Scientist: The target is a DUF2383 domain-containing protein from Pseudoalteromonas.

Target sequence: MQRSEKITDIIKVLKGGIDFYSDAKDNIDSNDVRTVFQNMIDEKHKAVTDLQPFAIEEQGEIETGSDTLVDVRKTYTKVMSAIKSNEEHTYIKHLEEVEDKVLEEFDDALEESQPPQCAQVLSQLRERMQICHDKMKALQEATS

Starting minibinder: SPRARTLRRFIAIFRRHLAILQAQKARLEAAGRDPDAERDTFGNGRSDLIYMLEMGISLLEDMLAEAEAQ

Colleague: All structures and effects on binding here come from computer prediction, not laboratory measurement.

Scientist: Arg3, in the binder's first helix, only grazes the target's Ile83 and Ser85. Would R3M tighten or loosen the grip?

Colleague: Neither, the predictions suggest. Methionine finds no lasting partner, so this position seems peripheral. The starting design stays as our template, the best so far, on which each swap is made.

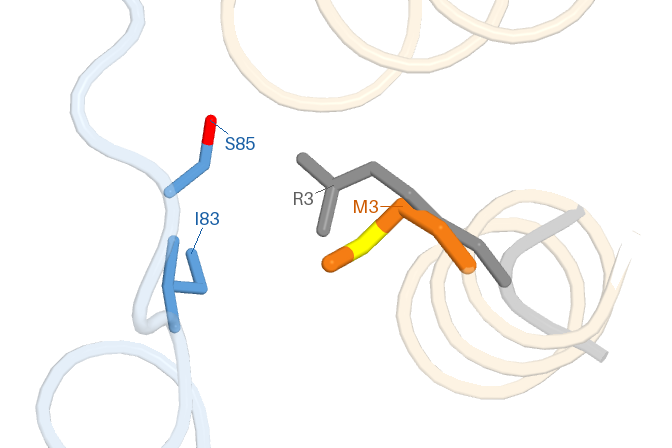
R3M near target Ile83 and Ser85, with the old side chain gray, the new one orange and target residues blue. These views use one predicted model apiece and draw its polar contacts as dashes; a bond that most other predictions lack is treated as absent in the text.

Scientist: Leu53, in the binder's second helix, rests against target Val72. If we introduce L53K, should we expect improvement?

Colleague: No, expect a decline. The variant has no reliably predicted position on the target. Burying a charge against hydrophobic valine is probably costly.

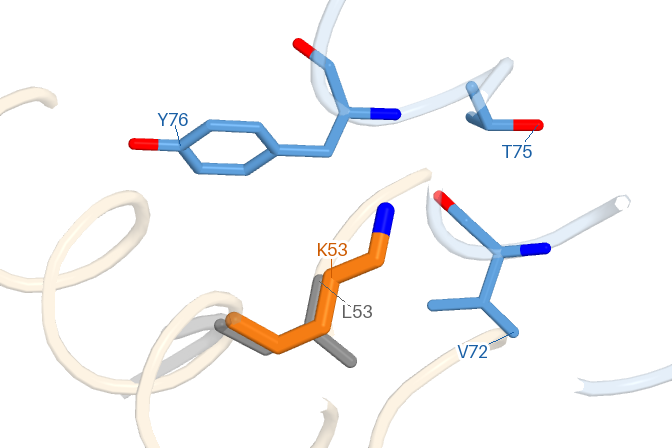
L53K, overlaid on the template's pose, with target Val72, Thr75 and Tyr76.

Scientist: The binder's Leu21, in the first helix, also meets Val72. Can you tell me whether L21M improves or worsens binding?

Colleague: Neither; it looks neutral in the model. Methionine keeps Val72 and reaches target Thr68 and Leu69, but contacts elsewhere drop away, perhaps offsetting that.

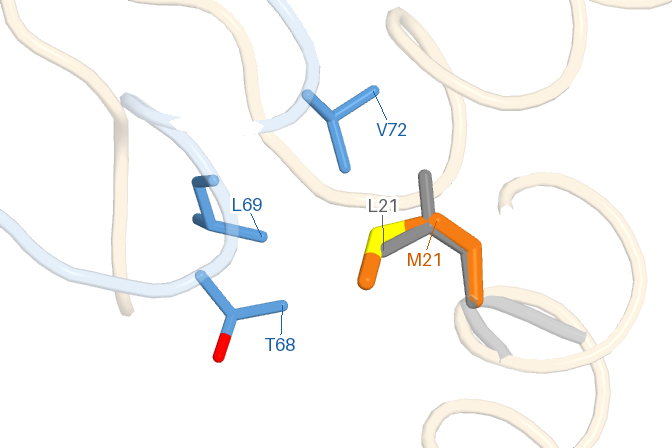
L21M with target Thr68, Leu69 and Val72, the old binder overlaid on the new pose.

Scientist: Phe10, on the same helix, covers target Val79, Ala82 and Ile83. Is the F10L variant an improvement over the template?

Colleague: No, it's predicted to be on par. Leucine retains only Val79, so a smaller hydrophobic side chain apparently suffices.

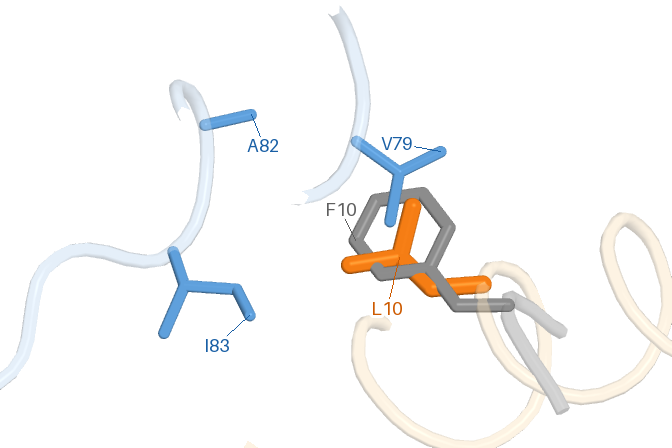
F10L beside target Val79, Ala82 and Ile83.

Scientist: Nearby, the binder's Leu7 just brushes target Ile83. Would L7E tighten or loosen the grip?

Colleague: Loosen it, by prediction, and the binder's placement becomes uncertain. So slight a contact hardly explains that. Glutamate may disturb the hydrophobic patch or the binder's own fold.

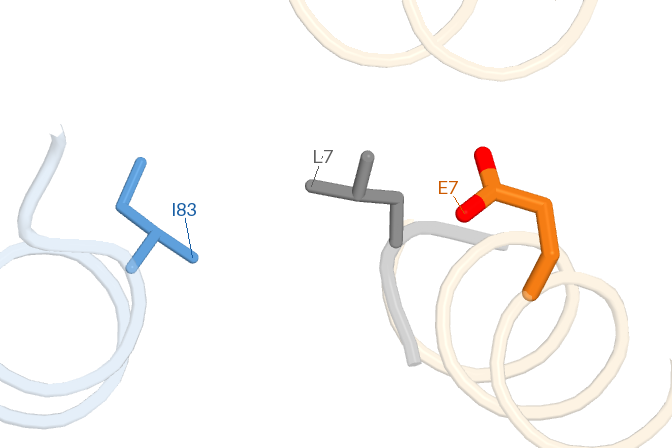
L7E, overlaid on the template's pose, near target Ile83.

Scientist: The binder's loop residue Asn44 skims target Lys15, Leu69 and Arg73, while Met52, in the second helix, lies against Arg73 and Tyr76. Should we expect N44E with M52G to help?

Colleague: No, expect no meaningful change. Glu44 forms a salt bridge with Arg73 but sits near the target's like-charged Asp19, and Gly52 scarcely reaches Tyr76. Gains and losses may cancel, so the template stands.

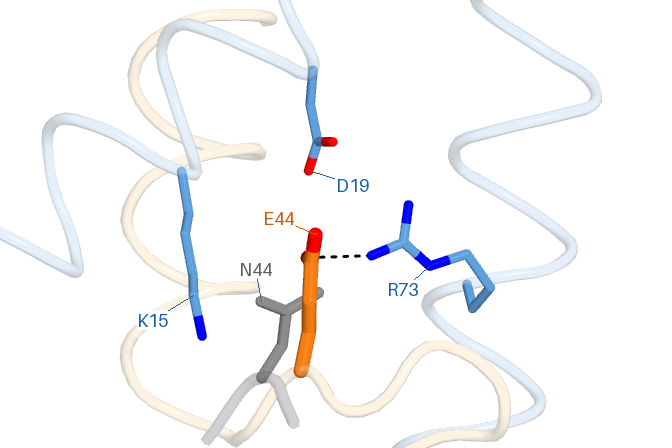
N44E among target Lys15, Asp19 and Arg73.

Scientist: His17, in the first helix, contacts target Val72 and Thr75. Ser58, in the second, lightly touches target His94 and Glu97. Does H17N with S58A improve or worsen binding?

Colleague: The prediction is that it improves it, making this the new template. Asn17 keeps only Val72, Ala58 has a backbone hydrogen bond with His94, and the binder's Asp40 gains target Arg73. Alanine may steady the helix, but neither swap can be credited alone.

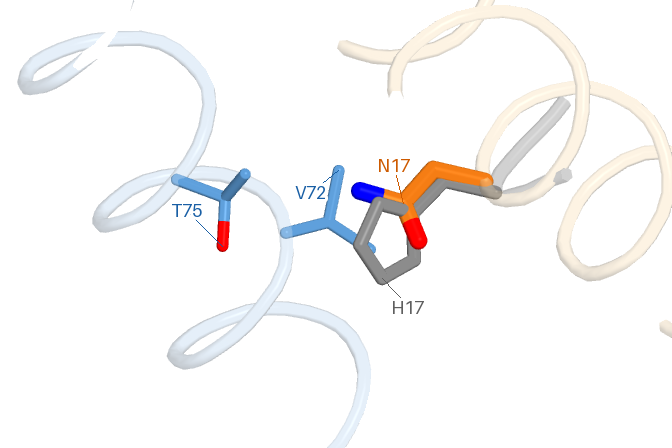
H17N beside target Val72 and Thr75.

Scientist: Asp48, early in the second helix, leans on target Lys12. Is the D48T variant an improvement over the template?

Colleague: Yes, a large predicted improvement, and it's carried forward. Threonine only grazes target Lys12, Lys15 and Gly16, so its own contacts don't explain the gain. Elsewhere, the binder's Gln24 now hydrogen-bonds to target Thr68, and Phe10 gains contact with Ile83. Perhaps the whole binder seats better.

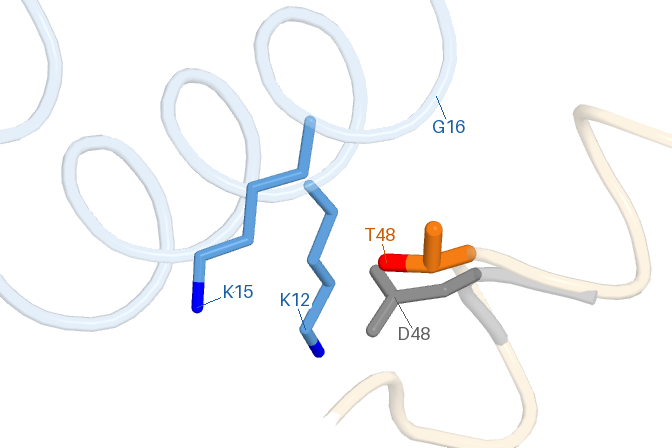
D48T near target Lys12, Lys15 and Gly16.

Scientist: Along that helix, Tyr51 meets target Val13 and Lys101, and Met55 meets target Gly16 and Phe20. Would Y51I with M55A tighten or loosen the grip?

Colleague: Loosen it greatly, the model says. Ile51 touches Lys12 and Val13, Ala55 keeps only Phe20, and Gln24 loses its bond to Thr68. The shorter side chains probably underfill this surface, where the target's glycine leaves room for bulk.

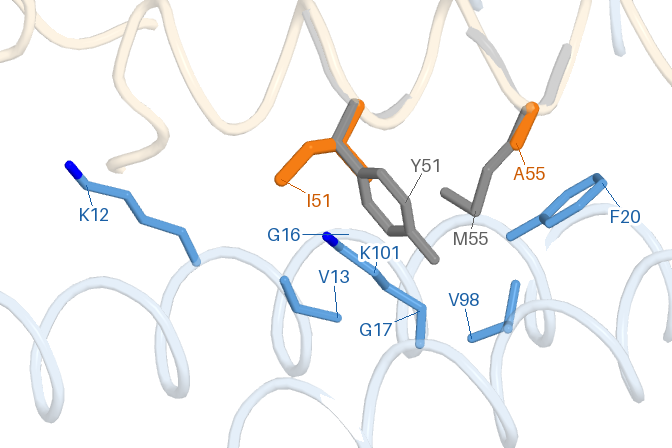
Y51I and M55A with target Lys12, Val13, Gly16, Gly17, Phe20, Val98 and Lys101.

Scientist: The binder's Phe10 covers Val79, Ala82 and Ile83, and its Leu59, in the second helix, nestles among target Phe20, Thr90, Tyr91 and His94. If we introduce F10I and L59A, should we expect improvement?

Colleague: No, expect a steep decline. Ile10 retains just Val79, Ala59 just His94, and the Gln24 bond again disappears. Since F10L is tolerated, I suspect the emptied aromatic pocket around position 59, though that swap isn't isolated.

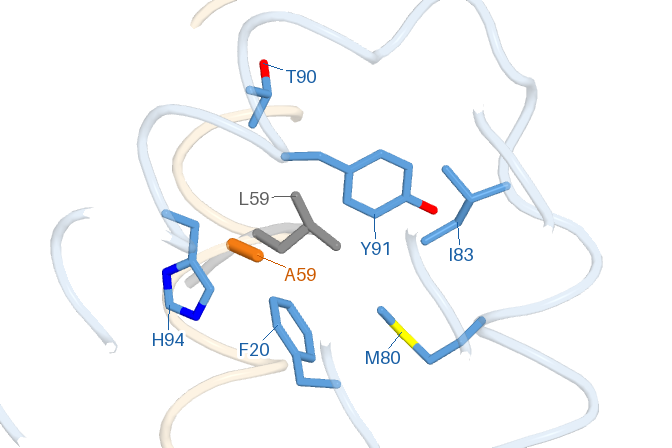
L59A amid target Phe20, Met80, Ile83, Thr90, Tyr91 and His94.

Scientist: The binder's Asn17 touches Val72, and its Met52 now spans target Gly16, Asp19, Arg73 and Tyr76. Can you tell me what N17Y with M52H does to binding?

Colleague: It worsens it sharply in the prediction. Tyr17 adds target Asp71 and Thr75, and His52 hydrogen-bonds to Asp19 and Arg73, yet Gln24 loses Thr68. Two rigid rings may push the binder out of its seat despite those new contacts.

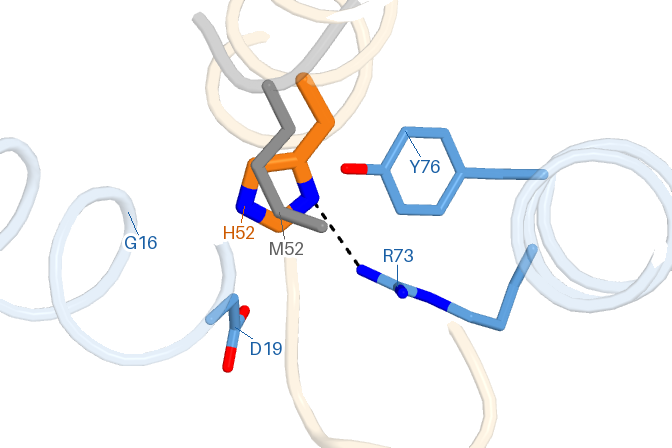
M52H among target Gly16, Asp19, Arg73 and Tyr76.

Scientist: Gln24, in the first helix, hydrogen-bonds to target Thr68, while the binder's Thr48 skims Lys12, Lys15 and Gly16. Is Q24N with T48E an improvement over the template?

Colleague: No, it's a predicted step backward. Glu48 lies against both lysines, but Asn24 loses the hydrogen bond, probably being too short. Either that loss or the return of an acid at 48 could be responsible.

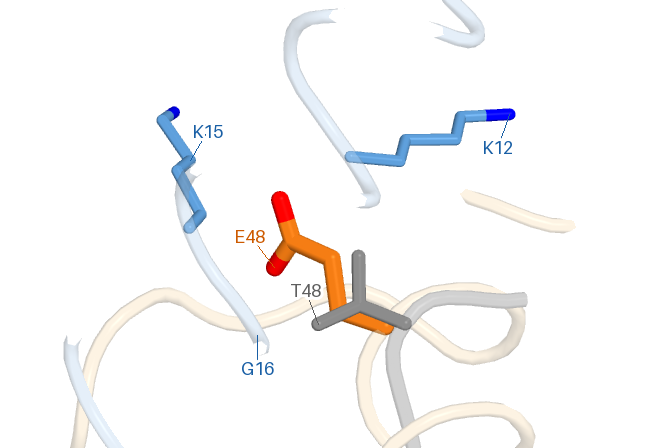
T48E near target Lys12, Lys15 and Gly16.

Scientist: Phe42, in the binder's loop, lies against target Arg73. Would F42E tighten or loosen the grip?

Colleague: Neither, likely. In the model glutamate still touches Arg73 but forms no salt bridge. The ring seems dispensable, and the opposite charge brings no evident benefit.

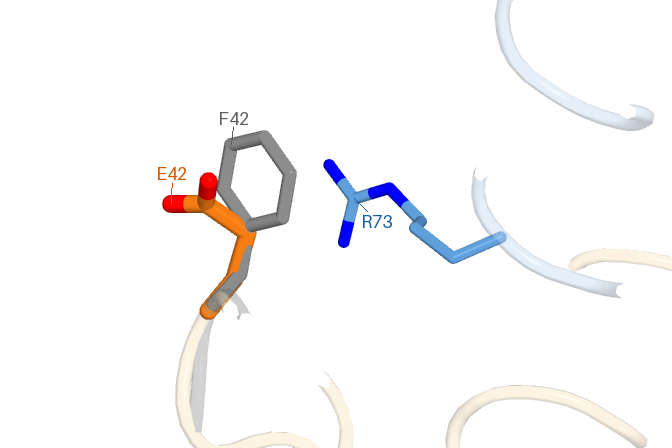
F42E beside target Arg73.

Scientist: If we instead introduce F42N at that same contact with Arg73, should we expect improvement?

Colleague: Yes, improvement is expected, and this becomes the template. Asparagine also touches Arg73, so the contacts don't explain it. It may suit the loop's shape better than phenylalanine or glutamate, since asparagine fits readily into turns.

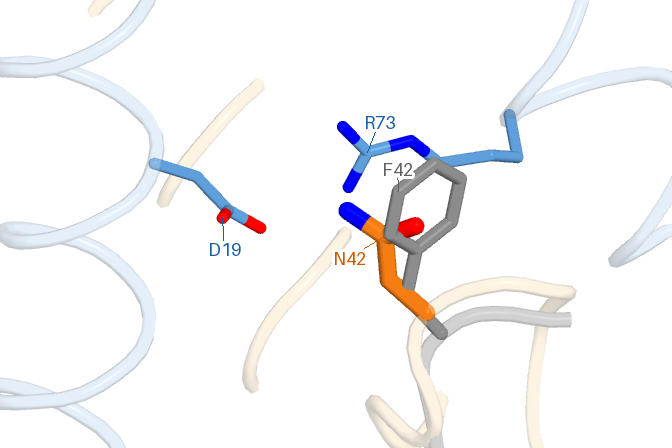
F42N with target Asp19 and Arg73.

Scientist: Phe14, in the first helix, sits against target Tyr76, Val79 and Met80. Ala37, in the binder's loop, brushes target Glu61 and Glu63. Does F14V with A37M improve or worsen binding?

Colleague: It's predicted to worsen it. Met37 lies along the target's loop from Gly60 to Ile62 and gains a backbone hydrogen bond with Glu63. But Val14 keeps only Val79, and the binder's Asp40 loses its salt bridge to Arg73. Lost hydrophobic coverage plausibly outweighs the loop contacts.

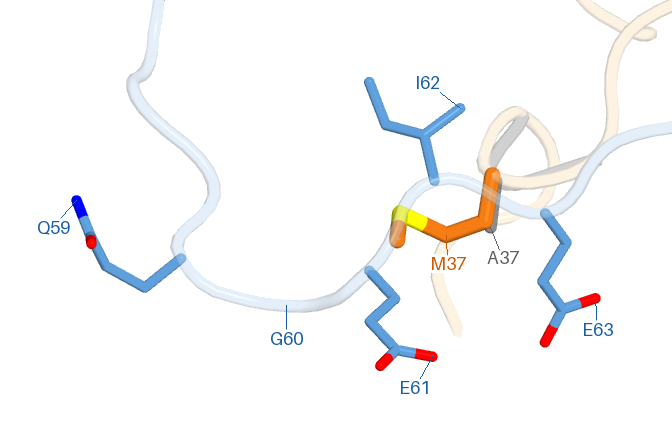
A37M along target Gln59, Gly60, Glu61, Ile62 and Glu63.

Scientist: Back to the binder's Tyr51, against target Val13 and Lys101. Is the Y51M variant an improvement over the template?

Colleague: No, it's computed to be on par. Methionine keeps Val13 and trades Lys101 for Gly16, so the ring seems unnecessary. That casts suspicion on M55A in the earlier pair, although branched isoleucine might also fit poorly at 51.

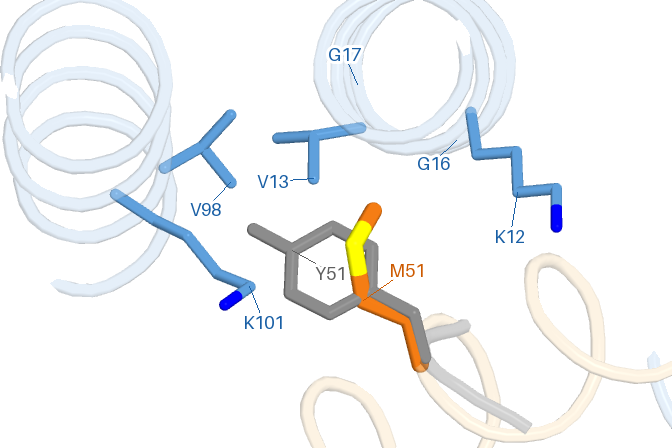
Y51M with target Lys12, Val13, Gly16, Gly17, Val98 and Lys101.

Scientist: The binder's Ala37 still only brushes Glu61 and Glu63. Would A37Y tighten or loosen the grip?

Colleague: Neither, by prediction. Tyrosine contacts target Gly60, Glu61 and Glu63 and hydrogen-bonds to the Glu61 backbone. Contacts with this acidic loop may be too exposed to add much.

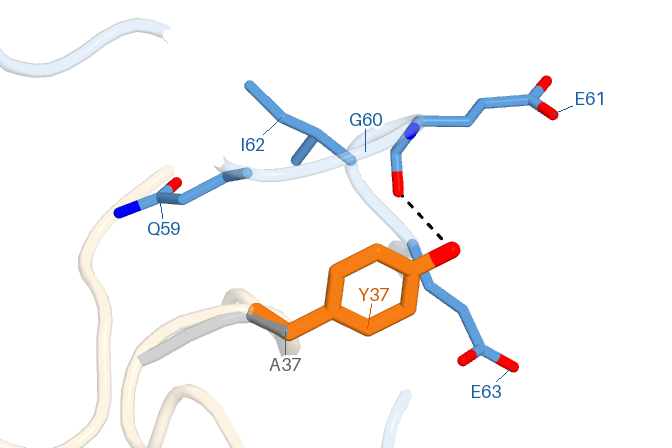
A37Y along target Gln59, Gly60, Glu61, Ile62 and Glu63.

Scientist: Asp62, in the second helix, has a salt bridge with target Lys93 and a hydrogen bond with His94. If we introduce D62R, should we expect improvement?

Colleague: No, expect no meaningful change. Arginine touches target Thr90 and pairs with Glu97 instead. With both charges available on the target, one salt bridge apparently replaces another.

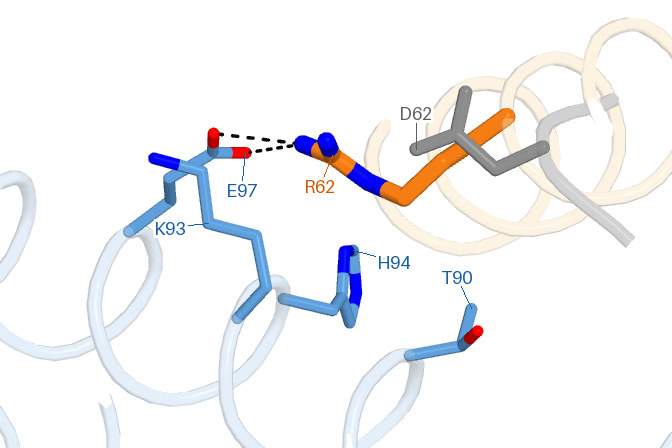
D62R among target Thr90, Lys93, His94 and Glu97.

Scientist: Gln70, at the binder's tail, has no lasting contact with the target. Does Q70N improve or worsen binding?

Colleague: Neither; the prediction looks neutral. Asparagine finds no stable partner either, so the template stays.

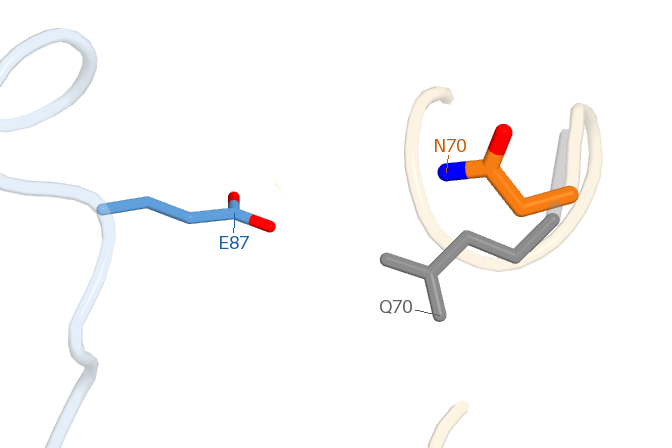
Q70N shown with target Glu87.

Scientist: Which design comes out best overall?

Colleague: The one carrying H17N, S58A, D48T and F42N. It has a confidently modelled interface and is predicted to bind far better than the start.

Final sequence: SPRARTLRRFIAIFRRNLAILQAQKARLEAAGRDPDAERDTNGNGRSTLIYMLEMGIALLEDMLAEAEAQ

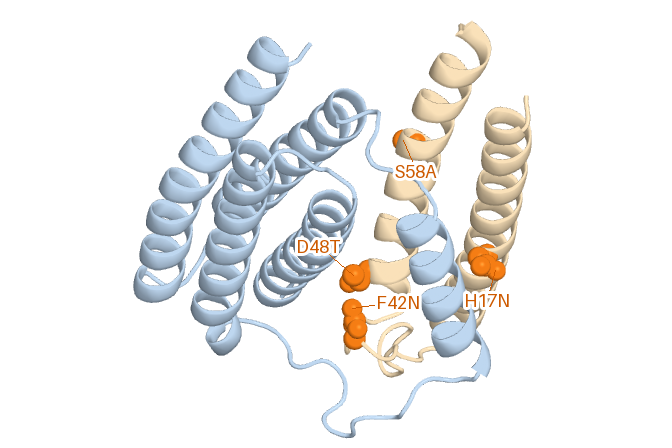
The final complex, with the target pale blue, the binder pale orange and side chains changed from the start as orange spheres.

Scientist: So what does this target want from a binder?

Colleague: The predictions favor substantial hydrophobic side chains on both helices. The binder's Phe10 and Phe14 cover the target from Tyr76 to Ile83, Met55 meets Phe20, and Leu59 fills the pocket by Phe20, Tyr91 and His94. Leucine can serve at 10 and methionine at 21 or 51. Variants that shrink 14, 55 or 59 are predicted to lose ground, though each includes a second swap.

Around that core, they favor threonine over aspartate at 48, asparagine at 42, and Asn17 together with Ala58. Glutamine at 24 seems worth keeping for its reach to target Thr68, while 62 accepts either charge.

They argue against glutamate at 7, lysine at 53, and combining Tyr17 with His52. Extra contacts from position 37 bring no predicted gain, so a side chain that touches more of the target isn't necessarily a better one.